# Fitting a nanobody to a DUF2251 domain

How does a binder cover a surface where aromatic and aliphatic side chains lie beside amides and acids? Burying the greasy groups is favorable, but polar groups stripped of water need new partners. A site of this kind on a DUF2251 domain-containing protein from Bacteroidota is our target, and the binder is a 116-residue nanobody.

Target sequence: MNNEVKLIIYTEEALHVGQTTSIDSEADNGNCVVFQDNGETGYFYAIDKVNEELVVLDALHIYNVKDVVNTDEQCLVKILWTEDHSIAILSINNYYHALFDFANHRGCSRTGFPEASKVWNNQTNRQLTDAVLDELFF

Starting nanobody: QVQLVESGGGLVRTGGSLRLSCAASGSISRILAVKWYRQAPGLQREWIATIYSSELAEYASSVEGRFTGSRENEETVYLYLNNLEPEDTAVYYCEVLLGKNFPSYWGQGTQVTVSS

Every structure and binding change here is a computational prediction, not an observation. Numbering is sequential along each chain, with no antibody scheme. All swaps are in the binder, and each variant is compared with the parent sequence, the best design up to that point.

## 1. Y52Q/F102E

Problem: What happens when Y52Q/F102E replaces aromatics in CDR2 and CDR3 with polar side chains?

Solution: The variant scores far below the parent sequence and has no reliable pose. In the parent, Y52 rests on target Y45, V56 and A59, while F102 covers target D24, V34, I47 and L54. Losing both rings probably costs hydrophobic burial, and the new glutamate could repel D24.

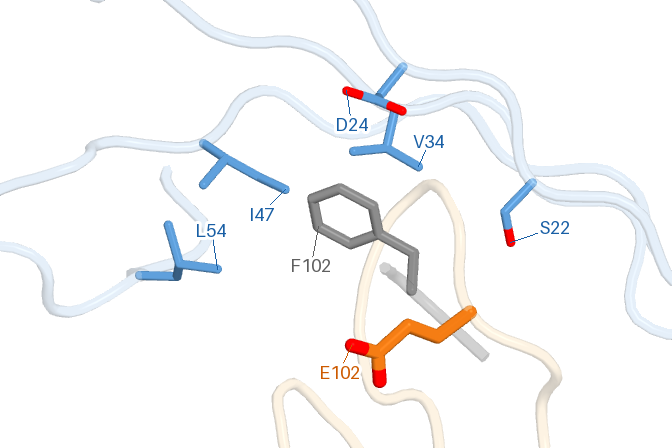
F102E on the parent pose near target D24, V34, I47 and L54, with the old side chain gray, the new one orange and target residues blue. These views use one predicted model apiece and draw its polar contacts as dashes; the text counts only contacts that most of the models share.

## 2. E58Q/E95H

Problem: How does E58Q/E95H, which removes acids from CDR2 and CDR3, fare?

Solution: It is predicted to be strongly deleterious, and its placement is uncertain. E58 lies against target P114, and E95 hydrogen-bonds to target Q36 and N38. Glutamine keeps glutamate's shape, so the rigid histidine is the likelier misfit, though the pair cannot be separated.

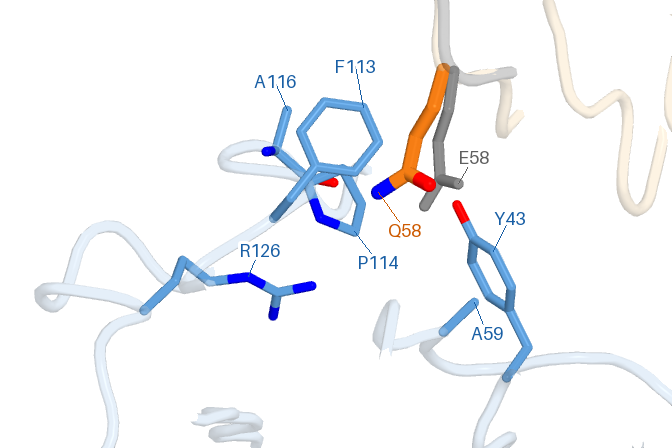
E58Q on the parent pose near target F113, P114 and R126.

## 3. L56Y/L97Y

Problem: What follows if L56Y/L97Y turns leucines in CDR2 and CDR3 into tyrosines?

Solution: The variant scores far below its parent, with no dependable complex. L56 normally meets target K118 and V119, and L97 meets target Q36 and Y45. Either space may be too tight for a ring.

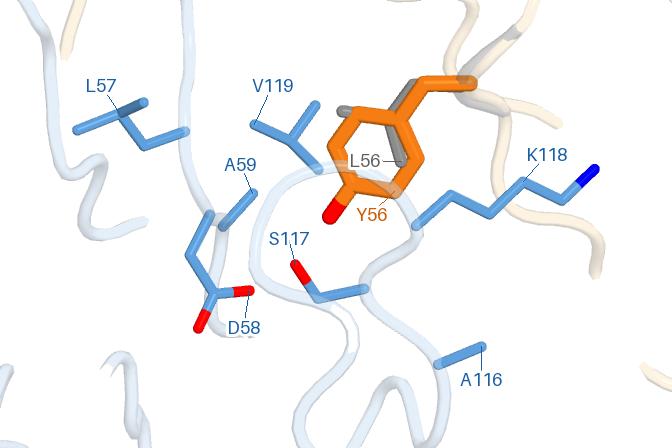
L56Y on the parent pose near target D58, K118 and V119.

## 4. A33L/E95S

Problem: What comes of growing a CDR1 side chain and shrinking one in CDR3, as in A33L/E95S?

Solution: The pair is predicted to be beneficial and enters the parent sequence. Alanine 33 has no steady contact, whereas leucine reaches the ring of target Y45. S95 hydrogen-bonds to target N38 but gives up glutamate's bond to Q36, and binder Y52 leaves target A59. Added nonpolar packing and one fewer charge to desolvate could both contribute.

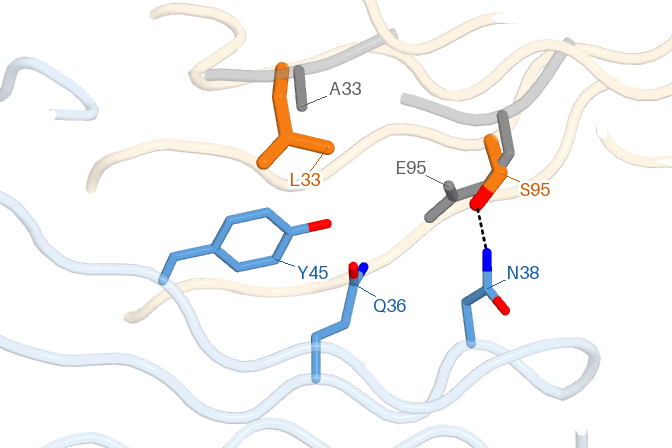
E95S and A33L with target Q36, N38 and Y45.

## 5. E55L/V96Q

Problem: What does E55L/V96Q do by making a CDR2 position greasy and a CDR3 position polar?

Solution: It scores far below the parent and yields no trustworthy pose. E55 has no regular target partner and V96 only grazes target Q36, so contacts do not explain this. Valine may help support the nanobody's own fold.

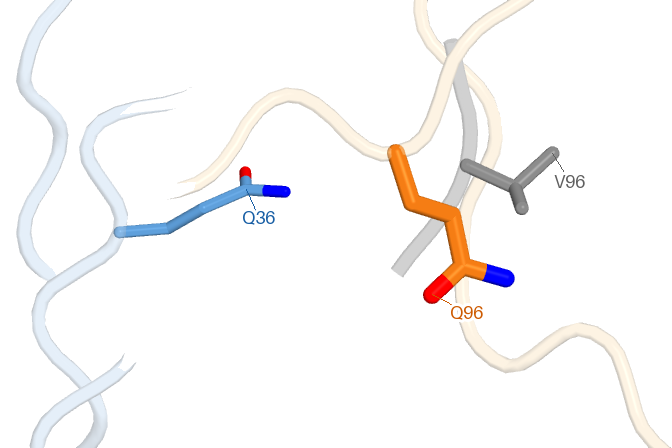
V96Q on the parent pose near target Q36.

## 6. K35N/S95T

Problem: How does the binder respond to K35N/S95T, polar-for-polar swaps in CDR1 and CDR3?

Solution: The predicted effect is strongly deleterious, leaving the binding mode unresolved. K35 lies along target Y43, which the shorter asparagine may not reach. Threonine keeps the hydroxyl that S95 offers target N38, but its methyl could crowd the spot.

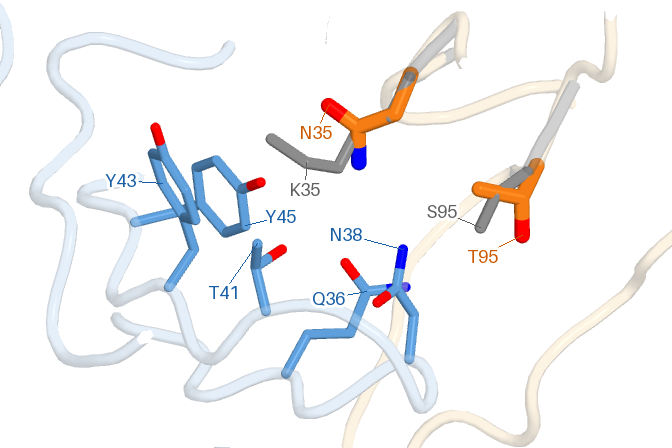
K35N and S95T on the parent pose near target Q36, N38, Y43 and Y45.

## 7. L33F/E55V

Problem: What does L33F/E55V achieve with a ring in CDR1 and a valine in CDR2?

Solution: The variant scores far below the parent, without a credible pose. Phenylalanine may fit target Y45 less well than leucine does. E55 has no steady contact to lose, although removing its charge could affect the loop.

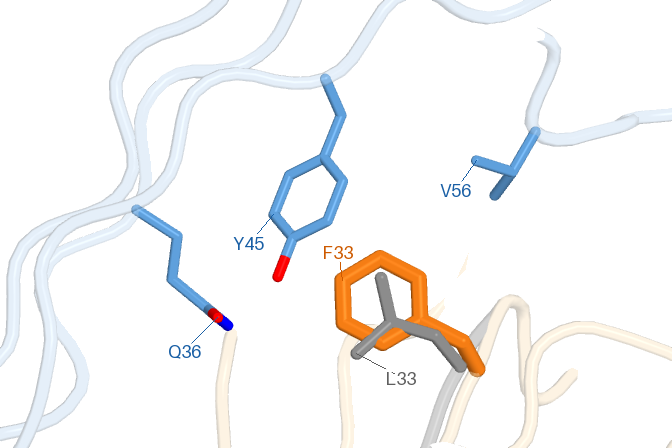
L33F with target Q36, Y45 and V56.

## 8. Y52F/L56F

Problem: What happens when Y52F/L56F puts two phenylalanines in CDR2?

Solution: This is predicted to be highly deleterious, and no clear pose emerges. Position 52 keeps a ring for target Y45 and V56 but loses its hydroxyl. Position 56 gains bulk where leucine meets target K118 and V119, perhaps too much.

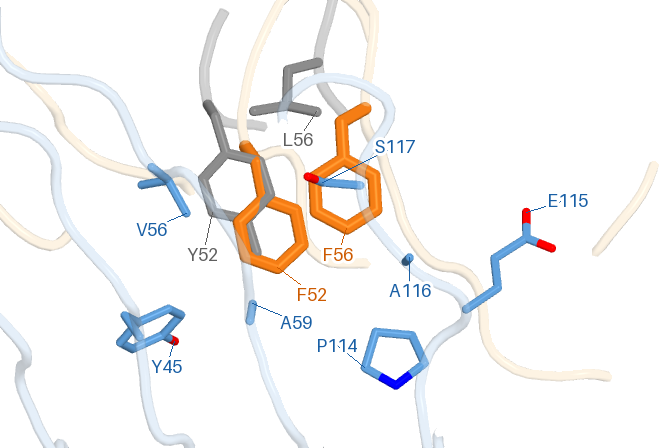
L56F and Y52F with target Y45, V56, A59 and P114.

## 9. Y52F/L56M

Problem: And with methionine at 56, in Y52F/L56M?

Solution: The variant scores below the parent, though less severely. The pose shifts: F52 adds target I47 to Y45 and V56, while M56 trades target K118 and V119 for V56. Binder K35 leaves target Y43, R45 loses its salt bridge to target E40, and S95 its bond to target N38. Alongside F52, flexible methionine seems easier to accommodate than phenylalanine, but the shift apparently costs more than it gains.

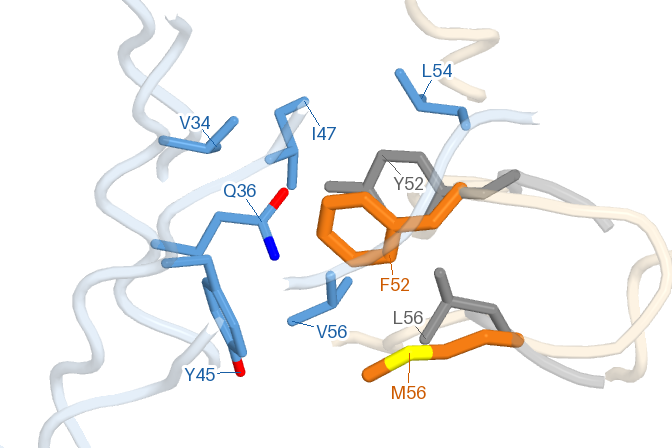
Y52F and L56M near target Y45, I47 and V56, with the old binder laid onto the new pose.

## 10. L33N/S95Y

Problem: Where does L33N/S95Y lead, with an amide at 33 and a ring at 95?

Solution: It scores far below the parent and cannot be placed with confidence. Asparagine offers target Y45 less nonpolar surface than leucine, and tyrosine may overfill the space beside target N38.

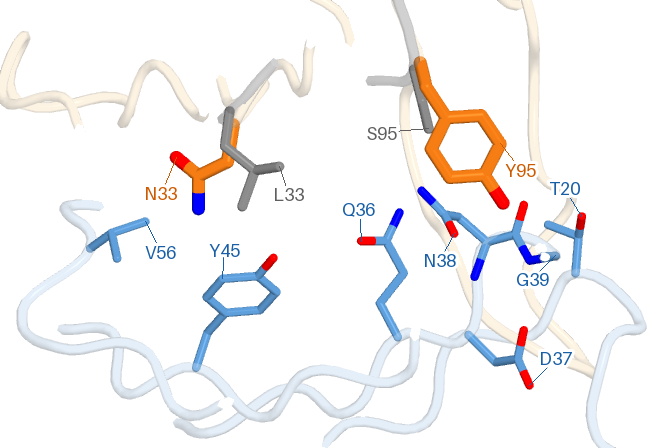
L33N and S95Y on the parent pose near target Q36, N38 and Y45.

## 11. L33H/L56T

Problem: What is the effect of L33H/L56T, which makes two leucines polar?

Solution: The pair is predicted to be strongly deleterious, with no settled pose. The leucines touch target Y45 and target K118 and V119, respectively. Histidine and threonine probably pay more to shed water while packing less well.

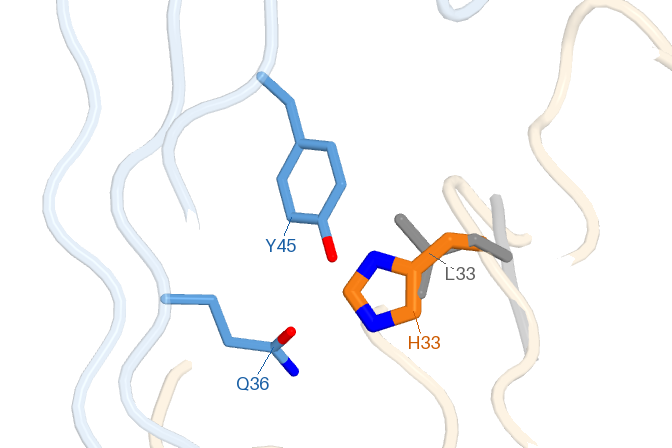
L33H on the parent pose near target Q36 and Y45.

## 12. L33F/S95M

Problem: How does L33F/S95M, with larger hydrophobes at both positions, compare?

Solution: It scores far below the parent. F33 still meets target Y45, but M95 merely leans on target N38, where serine makes a hydrogen bond. Binder K35, Y37 and L56 lose contacts with target Y43, T41 and V119, respectively, suggesting that the extra bulk unseats the interface.

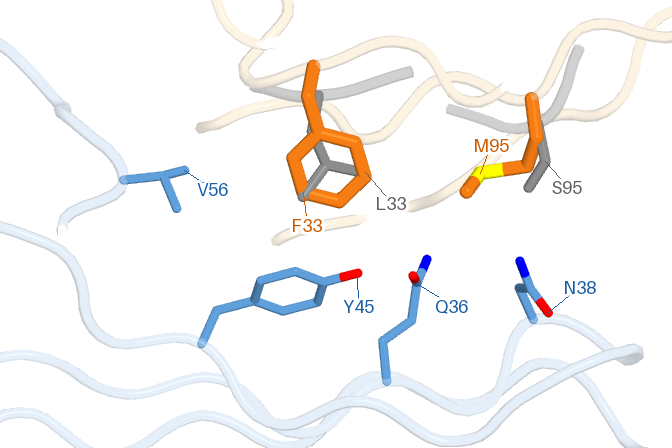
L33F and S95M with target Q36, N38, Y45 and V56.

## 13. Y52W/F102W

Problem: What happens when Y52W/F102W enlarges both aromatics?

Solution: A strongly deleterious effect is predicted. W102 keeps phenylalanine's packing and adds hydrogen bonds to target D24 and, through backbone, Q36. However, W52 leaves target Y45 and V56 for A59, and binder L97 and S104 both lose target Q36. Gains at one position apparently fail to repay these losses.

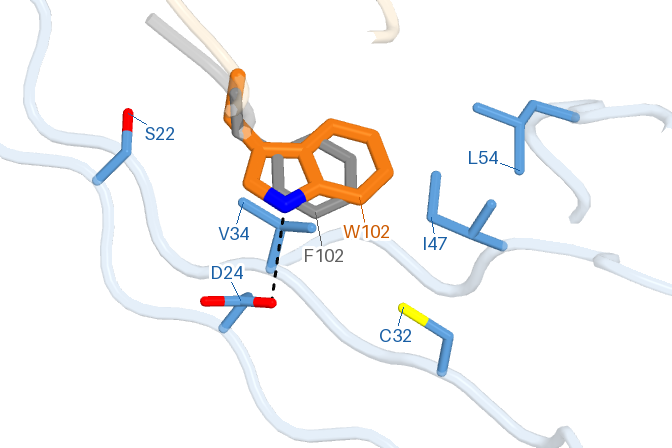
F102W with target S22, D24, V34, I47 and L54.

## 14. L32A/S104R

Problem: What results from L32A/S104R, a trim in CDR1 and a long cation in CDR3?

Solution: The variant scores far below the parent, its pose undetermined. Alanine probably cannot replace L32 against target L54 and V56, and arginine may be too long to reproduce the S104 hydrogen bond to target Q36.

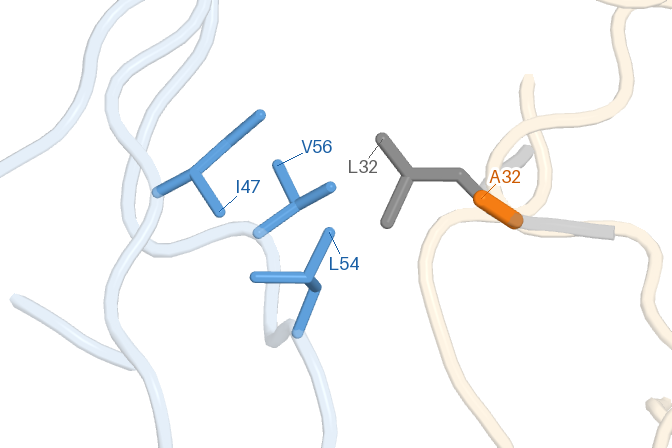
L32A on the parent pose near target I47, L54 and V56.

## 15. S95N/F102L

Problem: How does CDR3 take S95N/F102L?

Solution: The swaps are predicted to be deleterious. N95 keeps the hydrogen bond to target N38 and adds packing there. L102 retains the backbone bond to target S22 but loses the ring's contacts with D24, V34, I47 and L54, the likeliest cost. Elsewhere, binder Y52 regains target A59 and L56 leaves target V119.

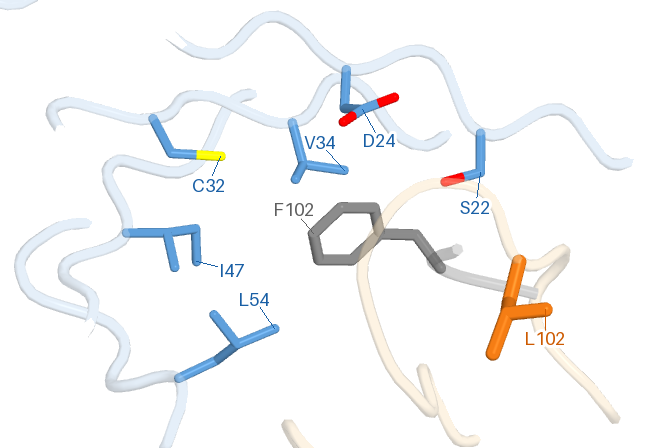
F102L with target S22, D24, V34, I47 and L54.

## 16. G99A/S104T

Problem: What does one extra methyl at each of two CDR3 positions do in G99A/S104T?

Solution: The variant scores above the parent and replaces it. T104 preserves serine's hydrogen bond to target Q36 while adding packing against T20 and N38. A99, like glycine, only brushes target L54, but may stiffen the loop. Binder Y37 and Y52 gain packing on target T41 and A59, while S95 loses its bond to target N38. Either methyl could be responsible for the improvement.

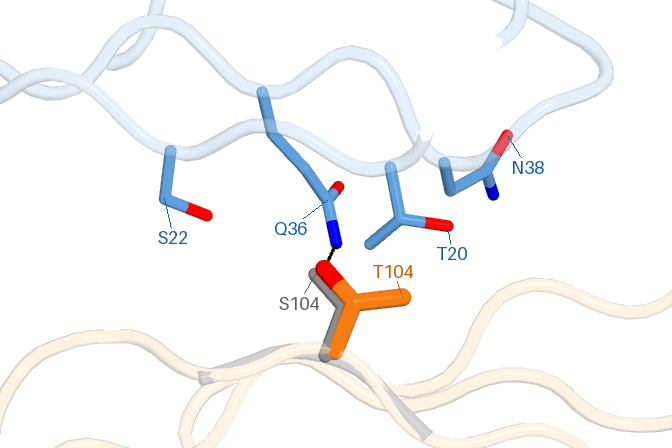
S104T with target T20, S22, Q36 and N38.

## 17. S95N/A99Y

Problem: What follows when S95N/A99Y lengthens two CDR3 side chains?

Solution: It scores below the parent. N95 restores a hydrogen bond to target N38, and Y99 packs against target L54 and bonds to its backbone. Yet binder R30 loses its own bond to that backbone, Y37 and Q44 lose packing on target T41 and K66, and binder E74 approaches the like-charged target E53. Tyrosine may simply exchange one bond for another while bringing repulsion.

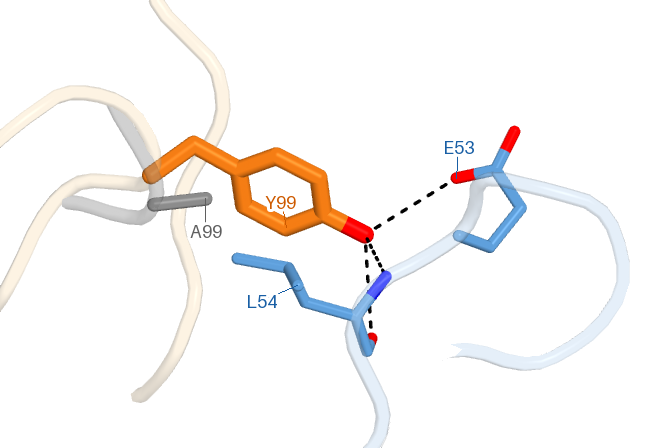
A99Y with target E53 and L54.

## 18. S53N/E58Y

Problem: What does S53N/E58Y bring to CDR2?

Solution: The pair is predicted to be beneficial and is carried forward. Serine 53 has no steady contact, but asparagine hydrogen-bonds to the backbone of target L54 and V56. Y58 keeps glutamate's contact with target P114 and bonds to the E115 backbone. Binder S54 also bonds to the target V56 backbone, and binder L56 meets target D58. These gains plausibly outweigh the lost bond from binder K35 to target Y45 and the lost packing of Y37 and Q44 on target T41 and K66.

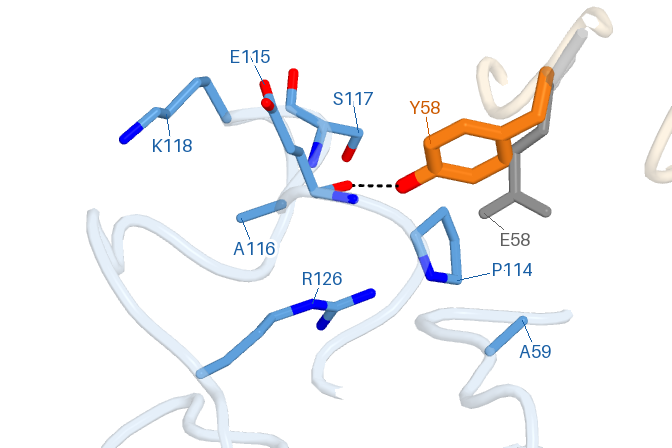
E58Y with target P114, E115 and A116.

## What this target wants

The best design carries A33L/S53N/E58Y/E95S/G99A/S104T. It scores far above the start, and its predicted interface is confident.

Final nanobody: QVQLVESGGGLVRTGGSLRLSCAASGSISRILLVKWYRQAPGLQREWIATIYNSELAYYASSVEGRFTGSRENEETVYLYLNNLEPEDTAVYYCSVLLAKNFPTYWGQGTQVTVSS

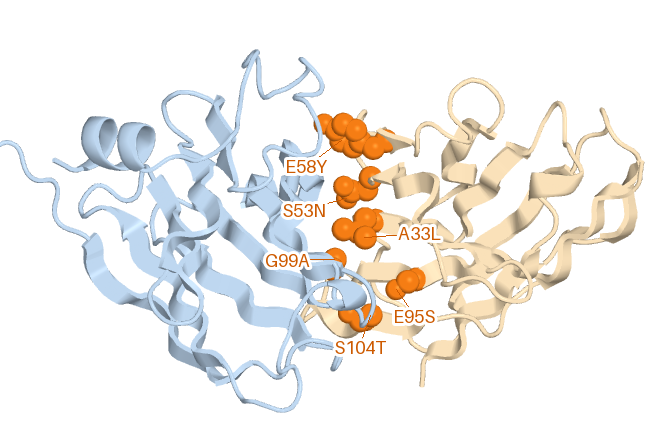
The whole final complex, with the target pale blue, the binder pale orange and side chains that differ from the start as orange spheres.

The predictions favor closely fitted hydrophobes over the target's strands: binder L32 on L54, L33 and L97 on Y45, Y52 on Y45 and V56, and F102 on V34 and L54. Around them, they favor polar groups with specific partners: binder N53 and S54 on the backbone near target V56, Y58 at target P114 and E115, and T104 at target Q36. Small residues suit binder positions 95 and 99, and leucine remains the choice at 56.

Binder K35 stays against target Y43. The framework also contributes, with Y37 and W106 bonding to target N38, R45 pairing with target E40, and W47 resting on target F113.

The predictions disfavor making the packing residues polar, shrinking L32 or F102, and adding bulk at 33, 52, 56, 95 or 97. Because swaps always come in pairs, these preferences are inferences. Judge each new contact against whatever it displaces elsewhere.